Reading the interface of a minibinder for a Panacea domain protein

The starting design is a 63-residue minibinder modelled against the antitoxin SocA-like Panacea domain-containing protein of Caldicellulosiruptor. All structures here are computed, and every verdict on binding comes from a prediction about the interface, with nothing measured.

Target sequence: MTDVRIERLLGLISEISKYCTHTGNKVGKKLLQKIIYLLQRKGLNLGYNFSIHYYGPYSSQLEYDVYRLEIHGLVNVENNGYTHKITPAQNIVDNLKLAEVMEDKNRDLIKKLCSFSARDLELIATVDYIINQMRINKIDEENQKVVIEKVIKLKGNKYSEQQIMEAITFLKQQEFINGVDKIKKGKLQPLSK

Starting design: MEIDMEGFINLSDEEKRELQRLHDKYHANGGSLSPEDYRRLREILVKGPLIDSPEDIRDFLRQ

Structure prediction before any mutation:
């Protein structure tokens, strides 16, 4: 398999699985979708297109590529009738395929994201997506009241206003929403370039 | 009201119609389904990547 995207995805699944094992988190299909969305937003661009849904950002391309990894024996996907668990198969380390993930800032971000539940990652990804849609549509994305209103319209009462504000704070601290031009803060190499 | 089916790429058209029917039945019943209908709904929903807990099933229904 010579598809660079698939190889990079496999490397990311391996790293995510490593850190999720330490936290007791299972790498389910929902958790993977949200983590990959957020990694792409920070410059680890695999080329997946995400759209917004009541369950947050989702990419069918990513789901298909997980299936491709499974049928080639590169990951195992267990299904217990309720949830899925994705684990890398034995002997999948490839130094070239992992080079981008091995950068300290990429590993640090993966560690932070793996400390959240799939539920919290859904909120974080949803808030990020909404803020960026507001920016693209020339709506003041810094207006927290409007952000909260849009999140509640999509999610109902699943998350409190406080939880939504905490997600906004996290996104600012990690420079997702205030780091649109993150290379200007030192004029260093972009994360994915 | 049409519900969001994108996350269920491996459902047949019949399964998608059944999912829509069960969703509409839930709302017609004032926010409830019989145990048999709930079991059928869960059987269909777990084919997609979006169900990790009963909360996710409720999220689908509240759509």
């Amino acid at each position: 398999m010579t598809d660079v995207r698939i190889e990079r995805l496999l490397g990311l699944i391996s790293e995510i699985s490593k850190y999720c094992t330490h936290t007791g988190n299972k790498v389910g299909k929902k958790l993977l979708q949200k983590i990959i969305y957020l990694l792409q937003r920070k410059g680890l661009n695999l080329g997946y297109n995400f759209s917004i849904h009541y369950y947050g950002p989702y990419s069918s391309q990513l789901e298909y590529d997980v299936y491709r990894l499974e049928i080639h024996g590169l990951v195992n996907v267990e299904n217990n009738g309720y949830t899925h668990k994705i684990t890398p198969a034995q002997n999948i380390v490839d130094n070239l395929k992992l080079a981008e993930v091995m950068e300290d800032k990429n590993r640090d971000l993966i560690k932070k994201l793996c400390s959240f539940s799939a539920r919290d990652l859904e909120l974080i990804a949803t808030v990020d997506y909404i803020i960026n849609q507001m920016r693209i549509n020339k709506i003041d994305e810094e207006n927290q009241k409007v952000v909260i209103e849009k999140v509640i319209k999509l999610k109902g009462n699943k998350y409190s206003e406080q939880q939504i504000m905490e997600a906004i704070t996290f996104l600012k601290q990690q420079e997702f929403i205030n780091g649109v031009d993150k290379i200007k803060k030192g004029k260093l190499q972009p994360l994915s370039k | 009201m049409e519900i969001d089916m994108e996350g269920f790429i491996n459902l047949s058209d019949e399964e998608k119609r059944e999912l829509q029917r069960l969703h509409d039945k839930y709302h017609a019943n004032g926010g409830s389904l019989s145990p048999e209908d709930y079991r059928r709904l869960r059987e269909i929903l777990v084919k997609g990547p979006l169900i990790d807990s009963p909360e996710d099933i409720r999220d689908f229904l509240r759509q």

The binder's opening loop lies along the target's H53, Y54 and Y55. Its second helix rests R42 and V46 against the target's G81 and Y82. In the loop that follows, binder P49 sits among the target's K29, Y58 and E63, while L50 meets target Y55. The third helix is acidic: E55, D56 and D59 form salt bridges with the target's R119, K30 and K158, respectively. Each design below is made from the running best and compared with it.

Design 1. What does V46I, in the binder's second helix, do? Prediction: It ranks better. Valine touches the target's G81 and Y82. Isoleucine keeps both, extends to T83 and H84, and forms a backbone hydrogen bond with H84. The extra carbon probably lets a similarly branched, nonpolar side chain cover more of this target loop and the adjoining strand. V46I enters the running best.

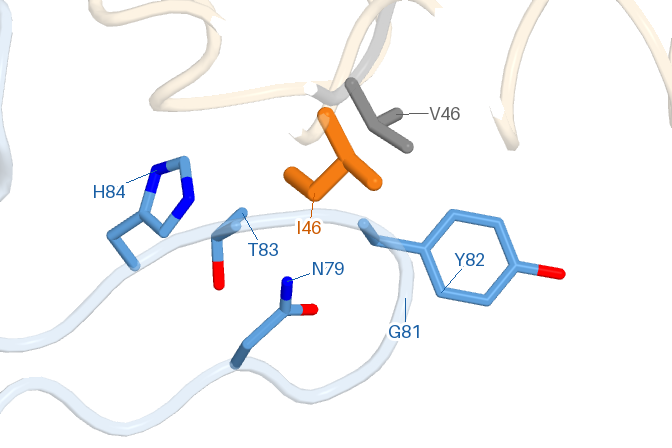
The V46I edit beside target G81, Y82, T83 and H84, with the old side chain gray, the new one orange and target residues blue. Dashes in these pictures mark polar contacts in a single prediction; the discussion ignores those that don't recur across predictions.

Design 2. How does D59F, in the third helix, fare? Prediction: It comes out ahead. Aspartate lies against target Y54 and pairs with K158, but also sits near the target's like-charged E122. Phenylalanine gives up both charge interactions and rests against target Y54 and K155. A neutral ring plausibly suits a tyrosine and the hydrocarbon stem of a lysine well enough to repay the lost salt bridge. Elsewhere, binder K47 gains a backbone hydrogen bond to target K29, while binder D52 loses hydrogen bonds to the backbone of K29 and K30. D59F is carried forward.

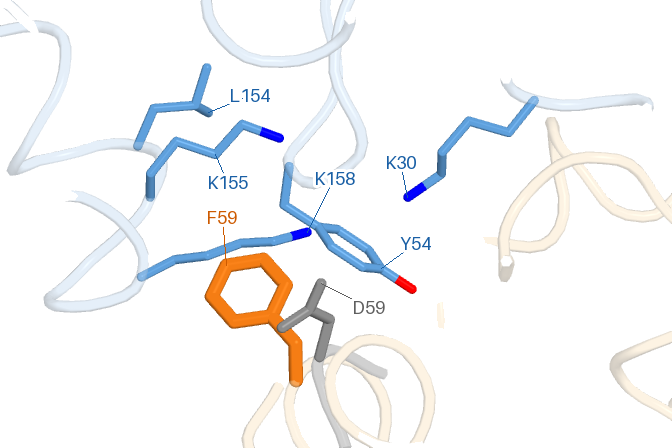
The D59F edit with target Y54, K155 and K158.

Design 3. What follows from pairing G7L in the opening loop with Q63R at the binder's far end? Prediction: The pair ranks worse. Glycine's backbone hydrogen bond to target Y55 gives way to one with H53, and the leucine leans on H53 and Y54. Arginine leaves the glutamine's place against target Y54 and only grazes K155 and G156. Binder I9 also loses the target's E63 and Y64. This design alone cannot divide the cost between the edits, and neither is kept.

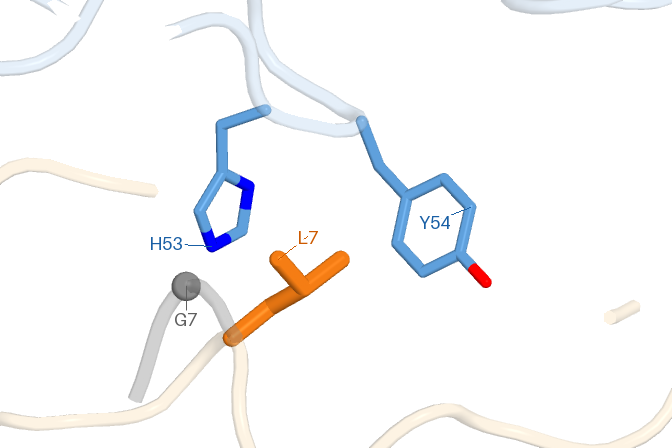
The G7L edit near target H53 and Y54, with the old binder laid onto the new pose.

Design 4. How does the binder respond to D52N, in the loop before the third helix? Prediction: It ranks far lower, and the model cannot place it reliably on the target. In the running best, the aspartate touches target K30 and A118 and hydrogen-bonds to T83. Asparagine is nearly the same size but uncharged, which suggests that the negative charge matters beside K30, or that the site needs the carboxylate's pattern of hydrogen bonding. D52 stays.

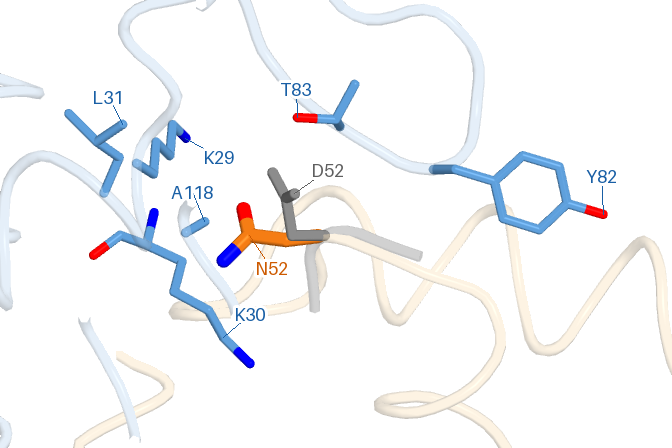
The D52N variant laid onto the earlier design's pose, with target K30, T83 and A118.

Design 5. What is the effect of Q63R by itself? Prediction: The edit is expected to hurt. Glutamine and arginine both lie against target Y54, so the contacts do not explain the drop. One possibility is that positive charge is unwelcome near the target's lysine-rich stretch around K155. The binder keeps Q63.

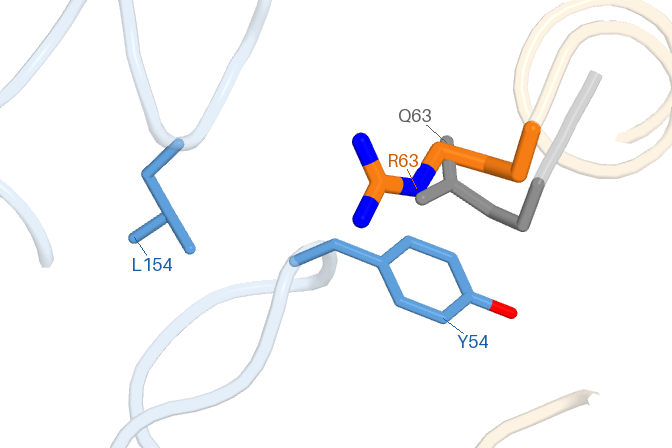
The Q63R edit with target Y54 and L154.

Design 6. Where does R42Q, in the second helix, land? Prediction: It ranks about level with the running best. Both side chains rest against the target's G81 and Y82. Arginine hydrogen-bonds to Y82, whereas glutamine bonds to the backbone of G81, and the backbone bond from binder K47 to target K29 disappears. A long polar side chain seems sufficient here, with or without a charge. With no gain, R42 is retained.

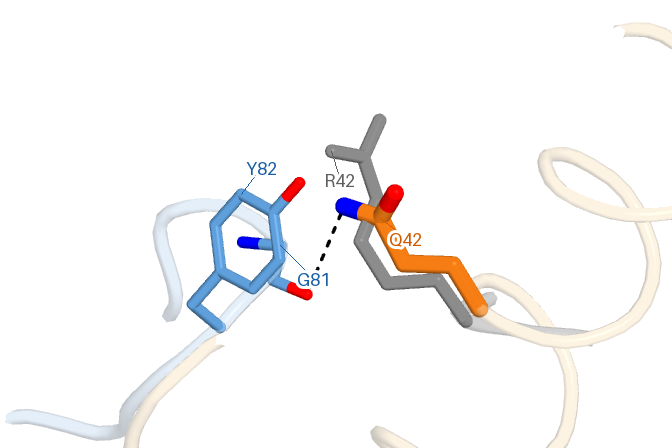
The R42Q edit with target G81 and Y82.

Design 7. And G7L alone? Prediction: It comes out behind. Leucine touches target H53 and Y54, but the backbone hydrogen bond to Y55 is gone. Binder E6 loses target H53 and binder I9 loses target Y64, although the third helix picks up contacts with Y55. Glycine's small size and flexibility may help the opening loop fit this surface. Each edit from design 3 thus ranks worse separately, and G7 stays.

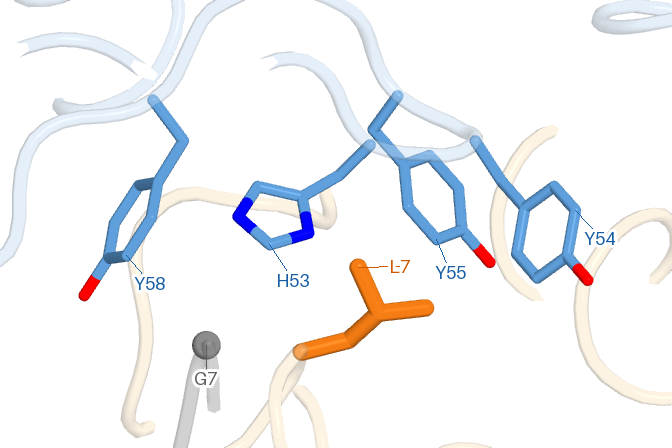
The G7L edit with target H53, Y54, Y55 and Y58.

Design 8. What happens when R42Q is combined with I51V, in the loop after the second helix? Prediction: This design ranks far worse. Glutamine makes the same contacts as in design 6. Isoleucine only brushes the target's K30, G81, Y82 and H84, while valine settles against Y55. Binder G7 loses its bond to target Y55, and binder D52 loses target A118. Since R42Q alone changes little, the cause may be I51V or the combination, and the contacts do not clearly account for so large a fall. The running best stands.

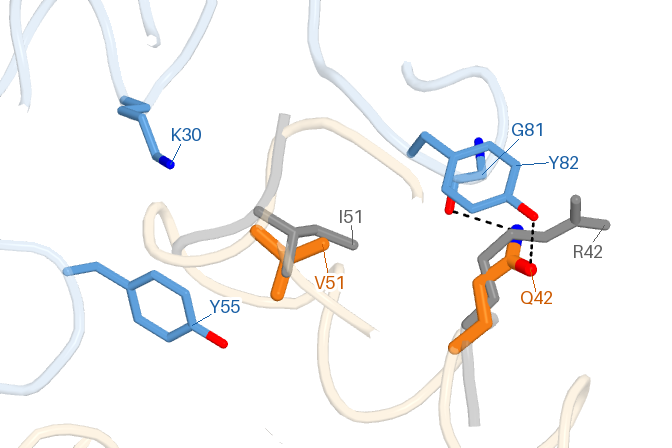
The R42Q and I51V edits with target K30, Y55, G81 and Y82.

Design 9. How do K47N in the second helix and D56F in the third perform together? Prediction: They fall far behind, leaving no trustworthy model of the complex. In the running best, K47 has a backbone hydrogen bond to target K29, and D56 forms salt bridges with target K30 and K158, despite lying near E122. Phenylalanine cannot make those bridges, a plausible cost, but asparagine could also disturb the helix. Neither edit is tested alone, and both are dropped.

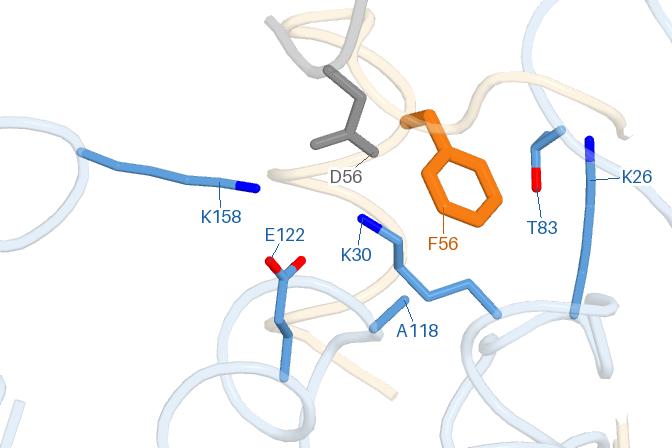
The D56F edit near target K30, E122 and K158, with the variant laid onto the earlier design's pose.

Design 10. What does F59R do in the third helix? Prediction: It ranks much lower, and its position on the target becomes uncertain. The edit removes the ring lying against target Y54 and K155 and brings a positive charge toward K155 and K158. Phenylalanine outranks both aspartate and arginine here, so a neutral, nonpolar surface appears to suit the site better than either charge. F59 remains.

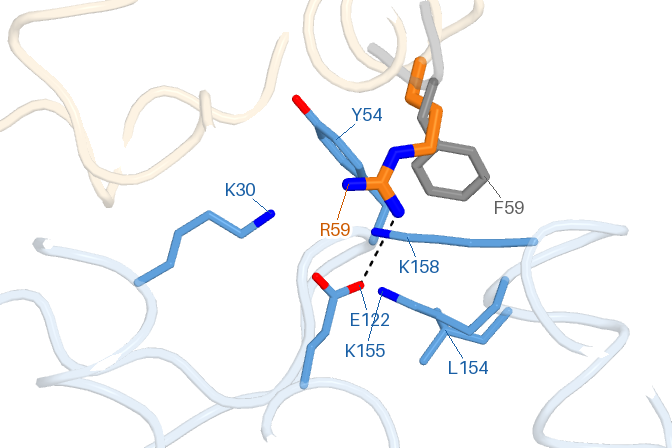
The F59R edit with target Y54, E122, K155 and K158.

Design 11. What comes of S53A, just before the third helix? Prediction: The edit is expected to hurt greatly, and no dependable bound arrangement emerges. The serine has only a glancing contact with target Y82, which does not explain the result. Serines in such positions often cap a helix by hydrogen-bonding to its first turn, so the missing hydroxyl may matter to the binder's own shape. S53 is kept.

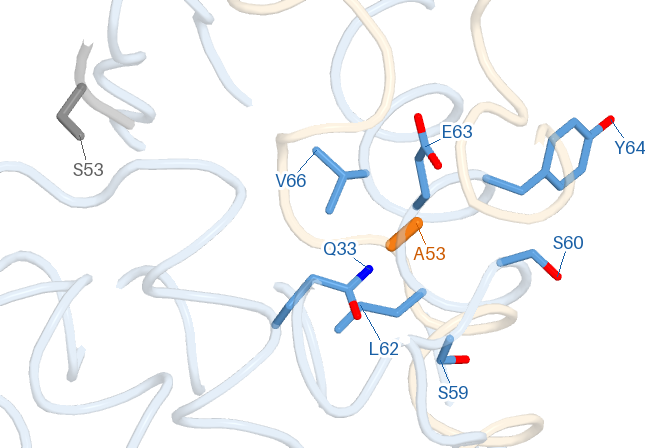
The S53A variant laid onto the earlier design's pose, with target Q33, S60, E63 and Y64.

Design 12. How does the binder fare with two loop edits, I9R and P49Y? Prediction: It ranks far worse, with no credible placement on the target. In the running best, I9 lies against target E63 and Y64, and P49 nestles among target K29, Q33, Y58 and E63. Arginine adds charge, while tyrosine adds bulk and removes proline's restraint on the backbone. This design cannot separate those effects, and neither edit is adopted.

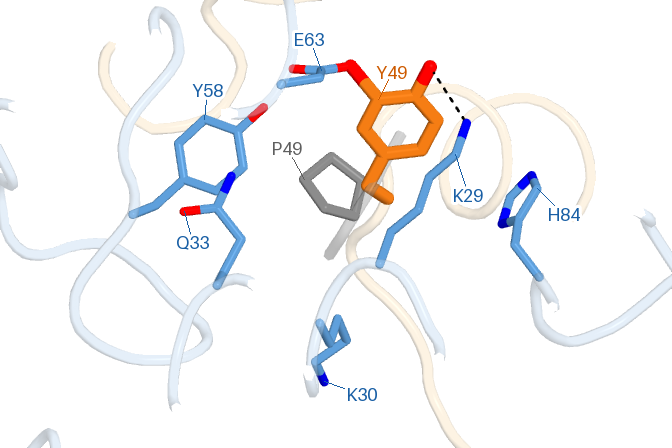
The P49Y edit with target K29, Q33, Y58 and E63.

Design 13. What about P49F, with I9 left as it is? Prediction: It comes out far behind, and the model is unsure where it sits. An aromatic ring at position 49 is therefore enough for a large predicted loss. It may crowd the space among target K29, Q33, Y58 and E63, or the loop may depend on proline's rigidity. The running best is unchanged.

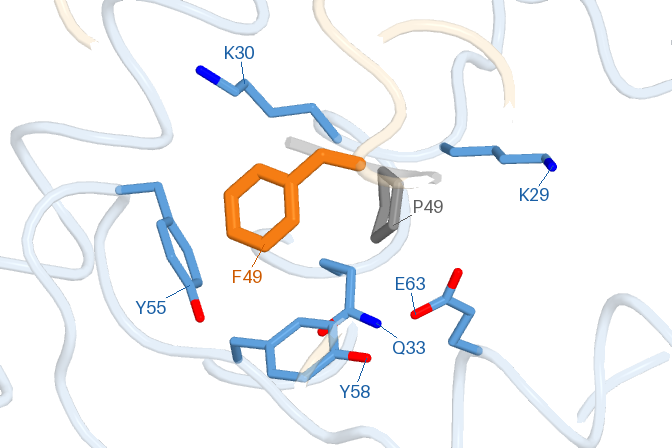
The P49F variant laid onto the earlier design's pose, with target K29, Q33, Y58 and E63.

Design 14. How does the small, polar replacement P49S compare? Prediction: It ranks far lower, again without a reliable placement. Crowding cannot explain a loss with serine. The results at this position suggest a need for proline itself, whose compact ring both rests against target Y58 and restricts the loop carrying binder residues 50 to 53. P49 stays.

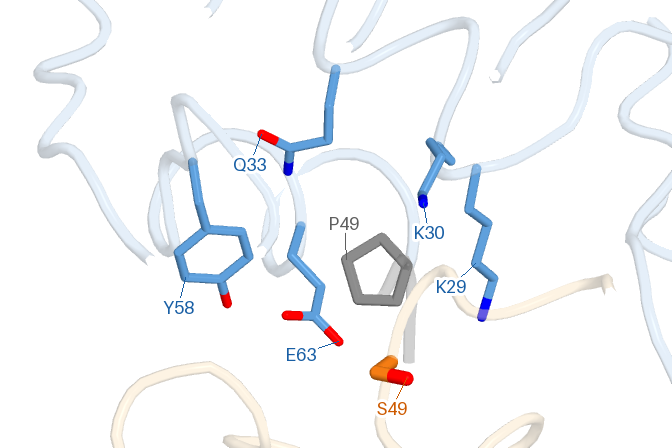
The P49S variant laid onto the earlier design's pose, with target K29, Q33, Y58 and E63.

Design 15. What do the neighboring loop edits L50F and I51V do together? Prediction: They rank far better. Phenylalanine keeps leucine's backbone hydrogen bond to target K30 and its contact with Y55, and also reaches H53 and Y58. Valine rests against target Y82, which isoleucine only skims. The opening loop rearranges too: binder M1 meets target Y54 and L154, and I3 meets Y54, while G7 loses its bond to Y55. A ring among the target's aromatic side chains is an appealing explanation, especially as I51V also appears in the low-ranking design 8. Neither edit is isolated, however, so the credit belongs to the pair. Both join the running best.

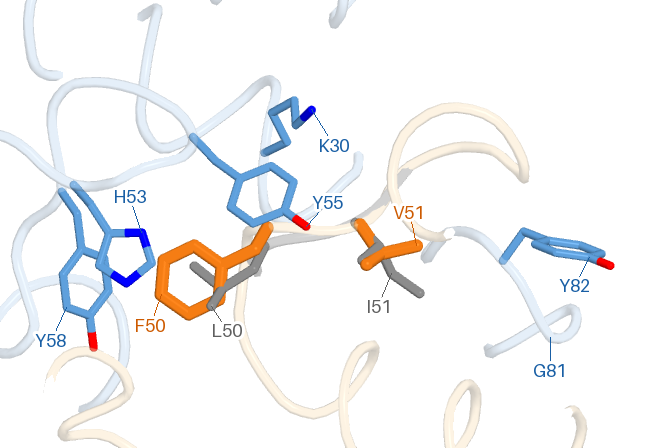
The L50F and I51V edits with target H53, Y55, Y58 and Y82.

Design 16. What is the effect of M1R, at the start of the binder? Prediction: It ranks lower. Methionine lies against target Y54 and L154, whereas arginine finds no lasting partner. Binder I3 loses target Y54 as well, and new contacts from binder D4 and E6 apparently do not compensate. This patch seems to prefer a flexible nonpolar side chain to a charged one. M1 is retained.

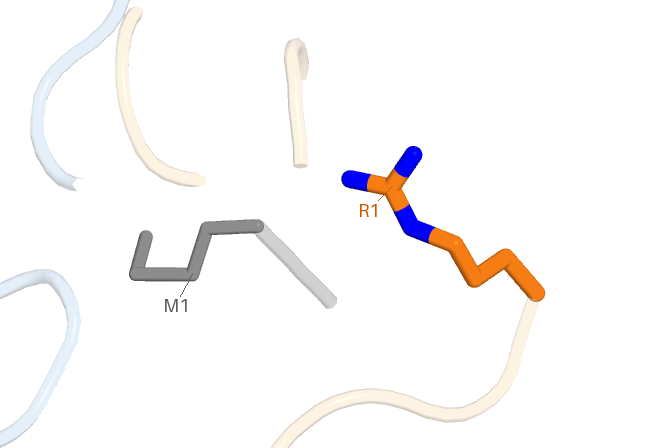
The M1R edit, with the old binder laid onto the new pose and no target residue close enough to be drawn.

The overall best is design 15, carrying V46I, L50F, I51V and D59F. It ranks far better than the starting design, and its interface is predicted with confidence.

Final design: MEIDMEGFINLSDEEKRELQRLHDKYHANGGSLSPEDYRRLREILIKGPFVDSPEDIRFFLRQ

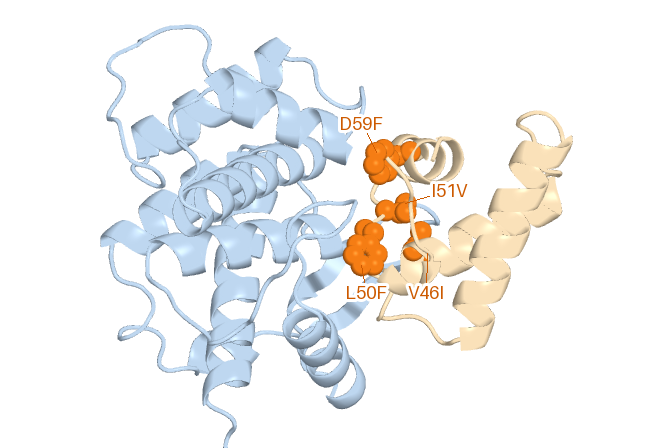
The whole final complex, with the target pale blue, the binder pale orange and the side chains that differ from the start as orange spheres.

For this target, the predictions favor nonpolar cover for its aromatic loops: binder F59 and M1 against target Y54, binder I46 along target G81 and Y82, and the binder pair F50 and V51 spanning target H53, Y55, Y58 and Y82. They favor proline at binder position 49, among target K29, Q33, Y58 and E63, and aspartate at 52, beside target K30 and T83. Binder E55 and D56 supply salt bridges to the target's R119, K30 and K158, though neither is tested alone. Glycine at 7 and serine at 53 appear worth keeping, probably for the binder's shape, while position 42 accepts arginine or glutamine in an otherwise unchanged design. The predictions argue against arginine at 1, 59 or 63, leucine at 7, removing the charge at 52 or the hydroxyl at 53, and replacing P49 with either an aromatic or a small polar residue.